# Substitutions in a nanobody designed against RelB

The target was the bacterial addiction module antitoxin RelB: MAVTFTVRYHSKVVADDIPALSPTWKERVRGAVESKLTLTPENYGKPLRQSLHGYRKLRVGDYRVVFRIERETVYVLAILHRSVVYKKAEERVKGKTF

The starting nanobody, numbered sequentially along its chain, was: QVQLQESGGGLVQAGGSLRLSCTASGRTFSFLTMGWFRQAPGKEREFVATVGWSGRRTDYADSVKGRFTISRDNAKNTVYLQMNSLKPEDTAVYYCAASYSLGVRPREDYDYWGQGTQVTVSS

A model of the two together, with the target as the first chain:
Amino acid sequence: MAVTFTVRYHSKVVADDIPALSPTWKERVRGAVESKLTLTPENYGKPLRQSLHGYRKLRVGDYRVVFRIERETVYVLAILHRSVVYKKAEERVKGKTF
Amino acid sequence: QVQLQESGGGLVQAGGSLRLSCTASGRTFSFLTMGWFRQAPGKEREFVATVGWSGRRTDYADSVKGRFTISRDNAKNTVYLQMNSLKPEDTAVYYCAASYSLGVRPREDYDYWGQGTQVTVSS
């Protein structure tokens, strides 16, 4: 039986990122996370460096899903527009944990 | 904040059916994993069923498999529990629950809860 990964969100993704998405972007991001990150998440997203070492960045149109993989869980750090994602993800990794 | 409201509970004879509904507030329903739990008098709250964001990923407690069906309507911000072939041991308060996490089962992974609706199955 294929392993299905659990997805967990950083508190700011729940409080800020998801509510800020338009209905269309909510559907696109949700679909991408379900189809790409729940079965073989290691096949998706570009590895990040420096302060975001261990994280990956999945492109969904103008948005980026920053995530890491630990055991059978995908931890989503940010769902943000490409123009701000790196700076805000760096702030989050230095702050509160999941 | 997500607020959950259950409805559809009641009294039914063994072998009968009931359909529970749970409506969620807010505009993030499509990112919520929805679940049903139940608690009989003197017992701990136990998992009944869960449904993922799109409705495709479902899971059930062994005691209800084949009899209960969880479903959701994202347009109506509503999750359902269709309960067929009810038994007296299904008597409990049924709680709707929600989590932003996907693929979760223990009650500790659910962050939002309704107030519950009583289901009583008479013999």
């Amino acid at each position: 039986m294929a392993v299905t990964f659990t997805v967990r969100y950083h508190s700011k993704v729940v409080a800020d990122d998801i509510p800020a998405l338009s209905p269309t972007w909510k559907e696109r991001v949700r679909g991408a996370v379900e189809s790409k990150l729940t079965l073989t998440p290691e096949n998706y997203g570009k590895p990040l460096r420096q302060s975001l070492h261990g994280y990956r960045k999945l492109r969904v149109g103008d948005y980026r899903v920053v995530f890491r993989i630990e055991r059978e869980t995908v931890y989503v750090l940010a769902i943000l527009h490409r123009s701000v994602v790196y700076k805000k993800a760096e702030e989050r990794v230095k702050g509160k944990t999941f | 904040q997500v607020q959950l409201q259950e409805s559809g509970g009641g009294l039914v004879q063994a072998g009968g059916s009931l359909r529970l509904s749970c409506t969620a507030s807010g505009r993030t329903f499509s990112f919520l994993t929805m679940g049903w739990f139940r608690q009989a008098p003197g017992k701990e709250r136990e998992f009944v069923a869960t449904v993922g964001w799109s409705g495709r990923r479902t899971d059930y407690a062994d005691s209800v498999k084949g009899r209960f069906t969880i479903s959701r309507d994202n347009a109506k911000n509503t999750v359902y529990l269709q309960m067929n072939s009810l038994k007296p041991e299904d008597t409990a308060v049924y709680y709707c629950a929600a989590s932003y996490s996907l693929g979760v089962r223990p009650r500790e992974d659910y962050d939002y809860w309704g107030q519950g609706t009583q289901v009583t199955v008479s013999s």

All structures and binding outcomes here came from a prediction model, and none was measured.

Step 1. Consider p.Ser101Leu. Relative to the starting design, our first running best, predicted affinity was sharply lowered. The binder's Ser101, in CDR3, had rested against Arg8 on a target strand. With leucine there, the complex could not be modelled reliably, perhaps because the spot had little room for a larger side chain.

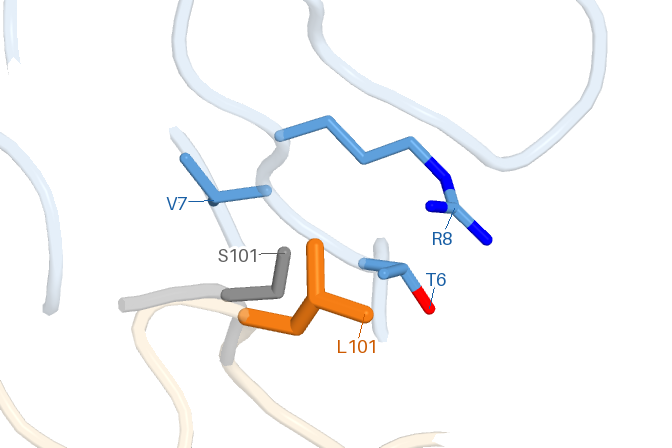
The p.Ser101Leu site near target Thr6, Val7 and Arg8, with the old side chain in gray, the new in orange and target residues in blue. Each close-up shows one of several predicted models, with close polar atoms joined by dashes; a bond that most other predictions lack is treated as absent in the text.

Step 2. When p.Leu102Val was applied, binding was expected to weaken greatly. In CDR3, Leu102 had made a backbone-to-backbone hydrogen bond with target Val7 and also nestled against it. The variant had no dependable placement. Valine keeps the same backbone groups, so its shorter, differently branched side chain was the likely difficulty.

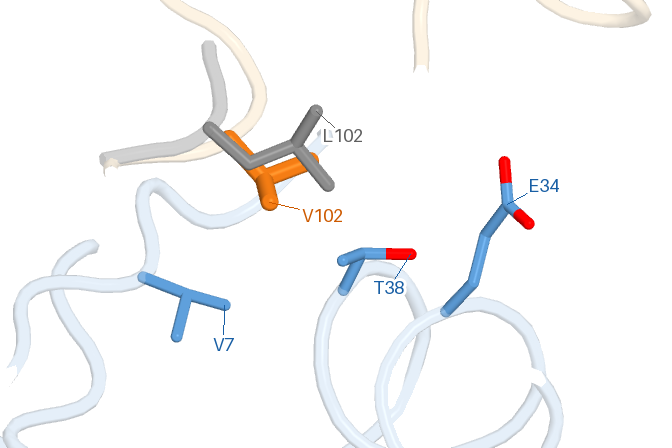
The p.Leu102Val site with target Val7, Glu34 and Thr38.

Step 3. For predicted binding, the combination of p.Ser30Pro, p.Tyr100Thr and p.Leu102Val was very harmful. The binder's Ser30, in CDR1, had only grazed target Glu27 and Arg30, whereas its Tyr100 had covered a hydrophobic patch of target Tyr9, Val14 and Ile18. No trustworthy complex emerged. Threonine would cover less of that patch, but p.Leu102Val alone had already produced such a loss.

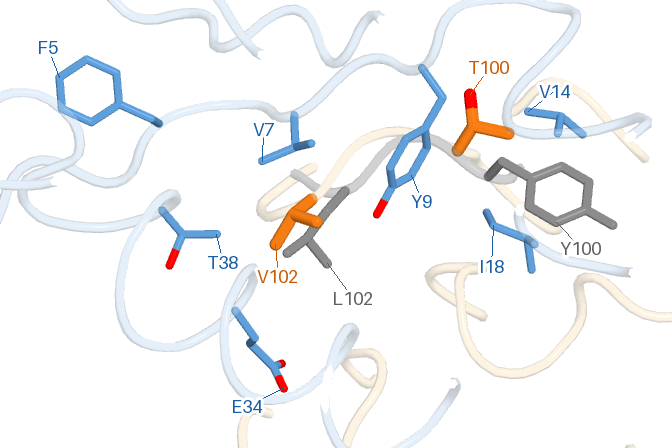
The p.Leu102Val and p.Tyr100Thr sites with target Val7, Tyr9, Val14 and Ile18.

Step 4. For the variant with p.Arg57Ile, p.Tyr110Phe and p.Asp111Ser, predicted binding persisted about unchanged. In CDR2, Arg57 had touched target Thr4 and hydrogen-bonded to the backbone of target Phe5; isoleucine instead lay against target Val3 and Glu34. Binder positions 110 and 111 had no lasting target contact either way. The backbones of binder Trp53 and Gly103 gained hydrogen bonds to target Glu34 and Thr6, respectively, while binder Thr28, Phe31 and Trp53 lost some packing. These changes may have cancelled out.

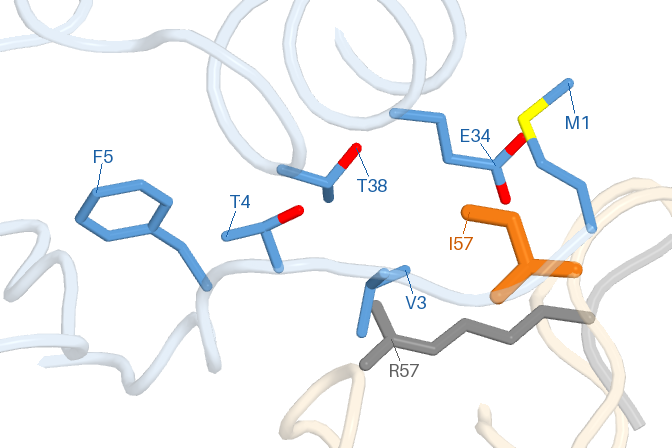
The p.Arg57Ile site with target Val3, Thr4, Phe5 and Glu34.

Step 5. Taken on its own, p.Tyr110Phe appeared to favor binding in the model, and it entered the running best. It removed a hydroxyl from a CDR3 residue that made no persistent contact with the target before or after. Binder Tyr100 even lost touch with target Ile18, so the contacts did not explain the gain.

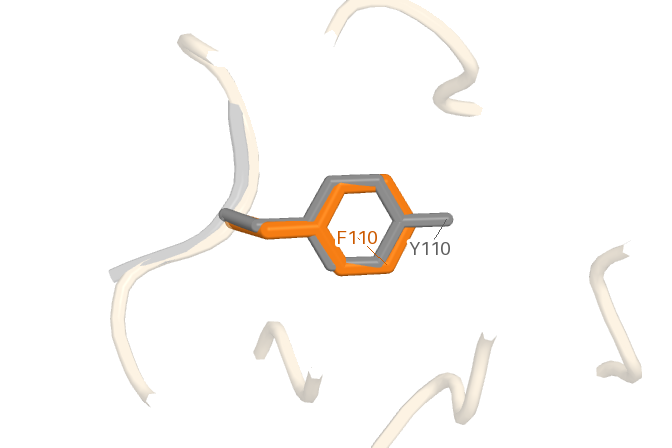
The p.Tyr110Phe site, with no target residue near enough to be drawn.

Step 6. The binder bearing p.Ser54Trp was predicted to stick to the target worse than the running best. In CDR2, Ser54 had hydrogen-bonded to target Glu34; tryptophan instead leaned on Arg30, Gly31 and Glu34 of that helix. New contacts appeared elsewhere, but binder Thr28 left target Ile18 and binder Phe31 left target Tyr9. Added bulk apparently did not repay the lost hydrogen bond and disturbed CDR1 packing.

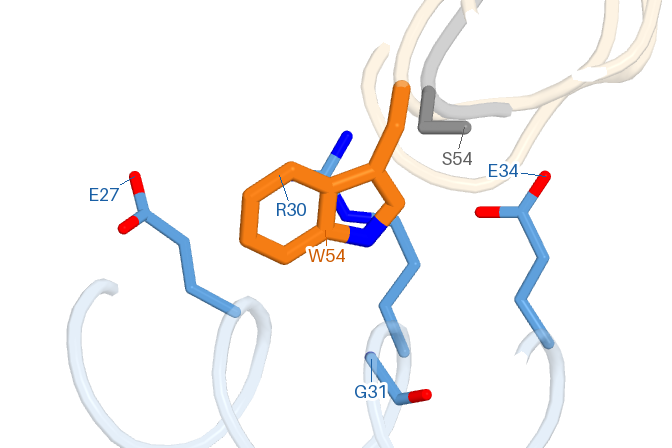
The p.Ser54Trp site with target Arg30, Gly31 and Glu34.

Step 7. Consider p.Ser101Arg. Relative to the running best, computed affinity was lowered. The binder's serine had just brushed target Val7 and Arg8, and the arginine variant could not be placed with assurance. As with leucine, size may have mattered, here compounded by a positive charge beside target Arg8.

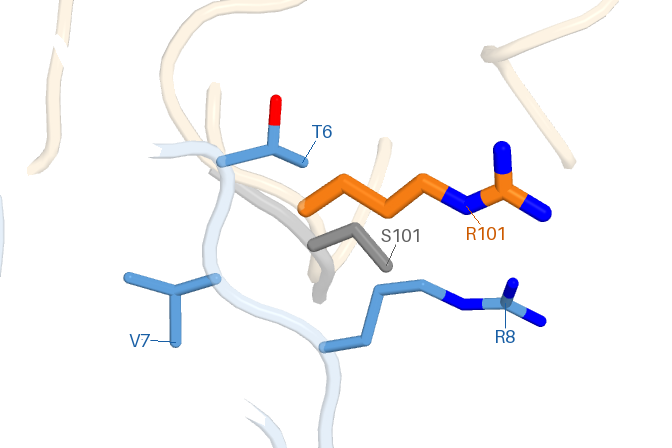
The p.Ser101Arg site with target Thr6, Val7 and Arg8.

Step 8. When p.Phe31Gly, p.Ser54Gly and p.Ser101Asn were applied together, binding was expected to weaken severely. The ring of Phe31, in CDR1, had sat among target Tyr9, Ile18, Lys26, Val29 and Arg30. The glycines removed both that ring and the hydroxyl that bonded to target Glu34, while asparagine enlarged binder position 101. The resulting structure was uncertain, and any of these could have contributed.

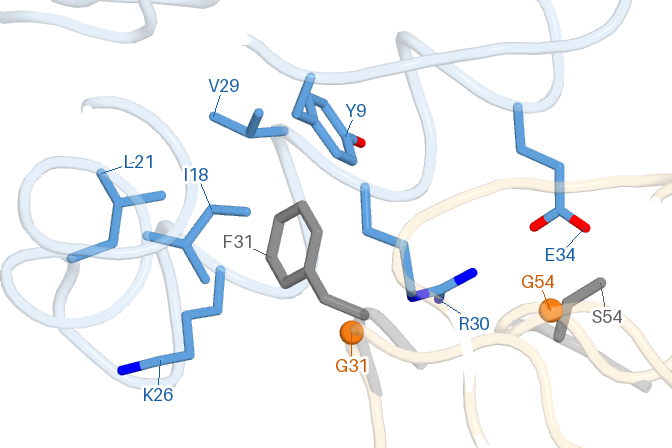
The p.Phe31Gly and p.Ser54Gly sites, laid onto the earlier design's pose, with target Tyr9, Ile18, Arg30 and Glu34.

Step 9. For modelled binding, the CDR2 trio p.Trp53Arg, p.Arg56Ile and p.Arg57Ile was highly detrimental. The binder's Trp53 had spanned target Val7, Tyr9, Arg30, Val33 and Glu34, its Arg56 had skimmed Glu34, and its Arg57 had bonded to the Phe5 backbone. No credible arrangement was found. Since p.Arg57Ile had been tolerated in step 4, a charge at the largely hydrophobic site of Trp53 was a plausible, though unisolated, cause.

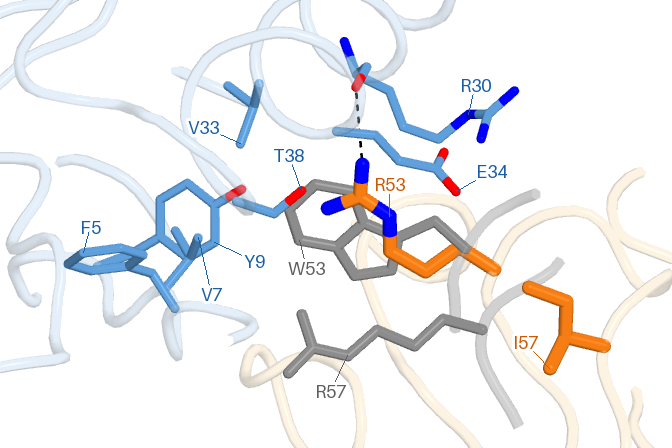
The p.Trp53Arg and p.Arg57Ile sites with target Phe5, Val7, Tyr9, Val33 and Glu34.

Step 10. For the variant with p.Phe31Leu, p.Arg57Asp and p.Val104Phe, predicted binding deteriorated greatly. Leucine replaced the well-surrounded CDR1 ring, aspartate reversed the charge of the residue that had bonded to target Phe5, and phenylalanine added bulk where binder Val104 had lightly met target Thr6 and Arg8. The model settled on no reliable complex, and the effects could not be separated.

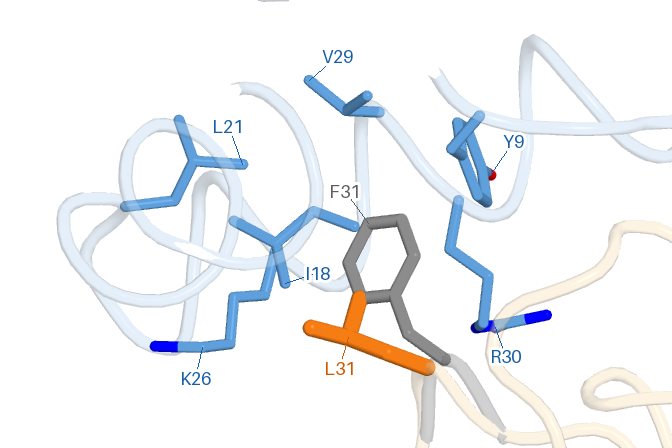
The p.Phe31Leu site, laid onto the earlier design's pose, with target Tyr9, Ile18, Lys26, Val29 and Arg30.

Step 11. Taken together, p.Phe31Ala, p.Ser101Tyr and p.Asp109Leu appeared to disfavor binding strongly in the prediction. The binder's Asp109, in CDR3, had formed a salt bridge with target Arg8, which leucine cannot make. The variant also lost the Phe31 ring and put a large residue at position 101. With its placement unresolved, all three remained suspects.

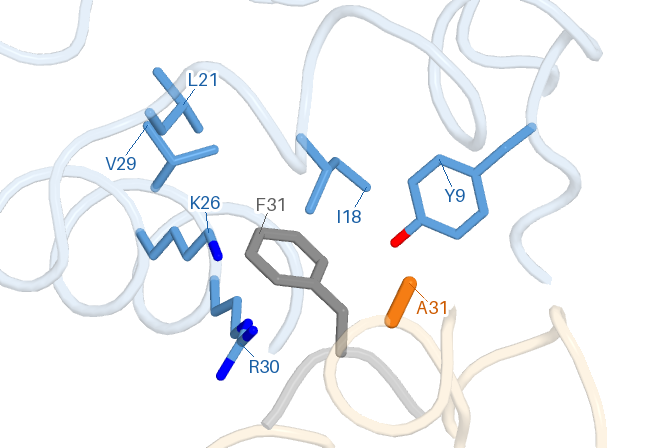
The p.Phe31Ala site with target Tyr9, Ile18, Lys26, Val29 and Arg30.

Step 12. The binder bearing p.Arg56Ile, p.Ser101Ala and p.Pro106Leu was predicted to stick far better than the running best, and replaced it. Binder position 56 gave up a faint contact with target Glu34, Ala101 brushed target Val7 and Arg8 as serine had, and position 106 in CDR3 still had no stable target contact. Alanine fitted the idea that position 101 needed to stay small, but the contacts neither explained the gain nor singled out a substitution.

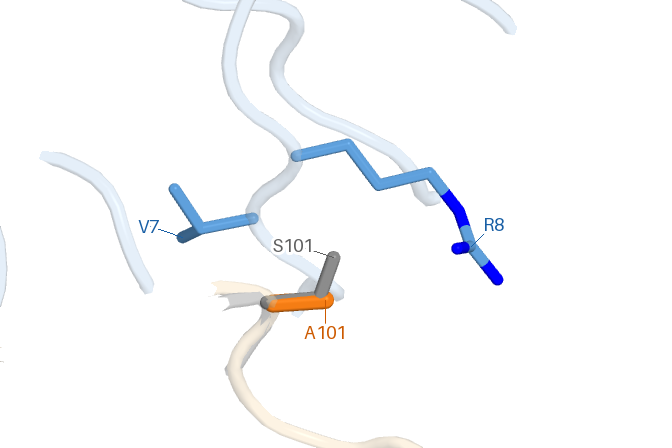
The p.Ser101Ala site with target Val7 and Arg8.

Step 13. Consider p.Gly103Asn. Relative to the running best, predicted affinity was steeply lowered. In CDR3, Gly103 had hardly met target Thr6; asparagine touched target Thr4, hydrogen-bonded to the Phe5 backbone and used its own backbone to bond with Thr6. However, binder Ser30 lost a hydrogen bond it had by then formed with target Glu27, binder Phe31 left target Tyr9, and binder Arg57 left target Thr4. New hydrogen bonds thus did not guarantee a better design.

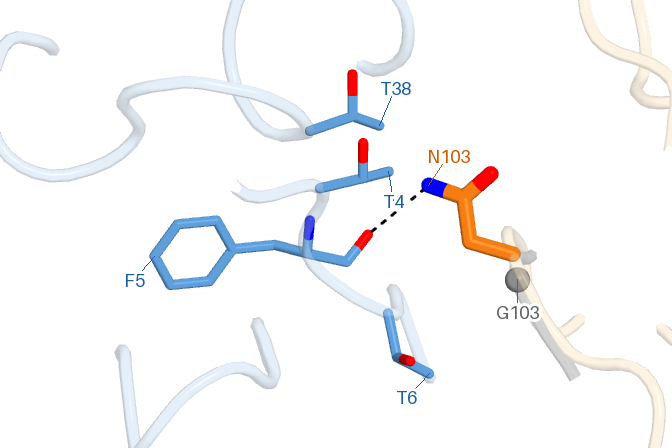
The p.Gly103Asn site with target Thr4, Phe5 and Thr6.

Step 14. When p.Phe31Leu was applied alone, binding was expected to weaken drastically. Leucine kept target Ile18 and Arg30 but no longer reached Tyr9, Lys26 or Val29. Binder Thr28 also lost target Ile18, and binder Ser30 its bond to target Glu27, although binder Leu102 gained target Glu34. Hydrophobicity alone seemed insufficient: this site apparently needed the breadth of a ring, consistent with the earlier glycine, leucine and alanine variants.

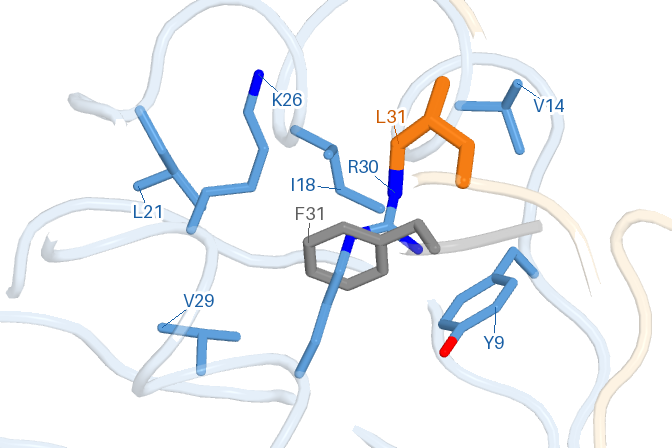
The p.Phe31Leu site with target Tyr9, Ile18, Lys26, Val29 and Arg30.

Step 15. For computed binding, the set of p.Ser54Lys, p.Val104Leu and p.Tyr112Asn was very damaging. Lysine replaced the serine bonded to target Glu34, leucine enlarged a residue near target Thr6 and Arg8, and binder Tyr112 in CDR3 had held no regular target contact. No convincing complex was obtained. Lysine's charge might have suited Glu34 while its length did not, but its effect was not isolated.

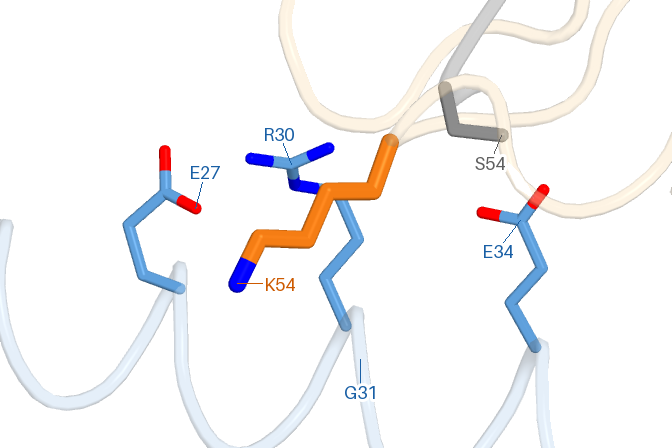
The p.Ser54Lys site with target Glu27, Arg30, Gly31 and Glu34.

Step 16. For the variant with p.Trp53Val, p.Ser99Thr and p.Gly103Asn, predicted binding improved, making it the running best. Binder Val53 kept target Arg30 and Glu34 but gave up Val7, Tyr9 and Val33, and Thr99 in CDR3, like serine, had no sustained target contact. Binder Asn103 again bonded to target Phe5 and Thr6, and binder Leu102 gained target Thr38. The contacts lost in step 13 were lost here too, so they could not by themselves explain that earlier drop. Perhaps the smaller Val53 let CDR3 settle with its asparagine, though Thr99 could also have contributed.

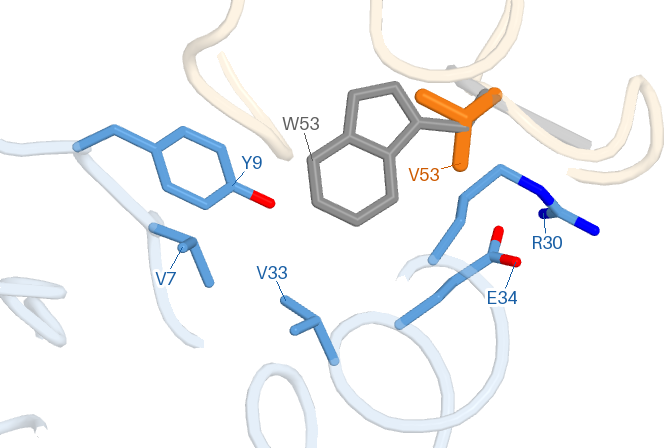
The p.Trp53Val site with target Val7, Tyr9, Arg30, Val33 and Glu34.

That design was the best overall, with a confidently modelled interface and far better predicted binding than the start. It carried p.Trp53Val, p.Arg56Ile, p.Ser99Thr, p.Ser101Ala, p.Gly103Asn, p.Pro106Leu and p.Tyr110Phe: QVQLQESGGGLVQAGGSLRLSCTASGRTFSFLTMGWFRQAPGKEREFVATVGVSGIRTDYADSVKGRFTISRDNAKNTVYLQMNSLKPEDTAVYYCAATYALNVRLREDFDYWGQGTQVTVSS

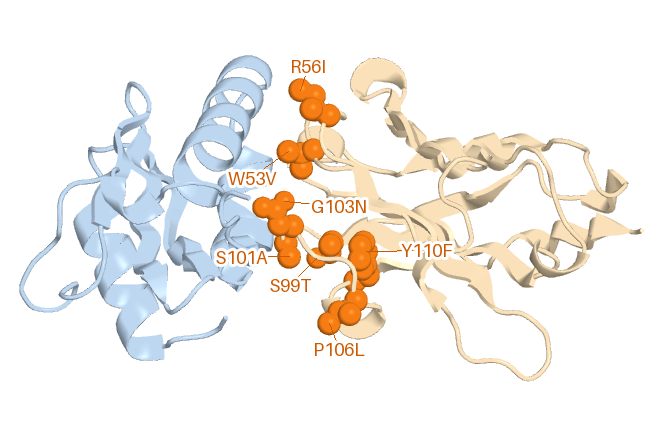
The whole final complex, with the target in pale blue, the binder in pale orange and side chains that differ from the start as orange spheres.

So what did this target want? On its hydrophobic surface, the predictions favored an aromatic ring at binder position 31, against target Ile18, Lys26, Val29 and Arg30. They also retained binder Tyr100 over target Tyr9, Val14 and Ile18, and binder Thr28 beside target Ile18 and Pro19, though neither was tested alone.

Along the target strand, they favored leucine at binder position 102, paired with target Val7, and a small residue at 101, with binder Asp109 keeping its salt bridge to target Arg8. Near target Glu34, they favored a small hydrogen-bonding serine at binder position 54 and accepted either tryptophan or valine at 53. Asparagine at 103 was favored only in the company of Val53 and Thr99.

The predictions argued against shrinking binder residues 31 or 102, adding bulk at 54 or 101, and judging a substitution solely by the contacts it added.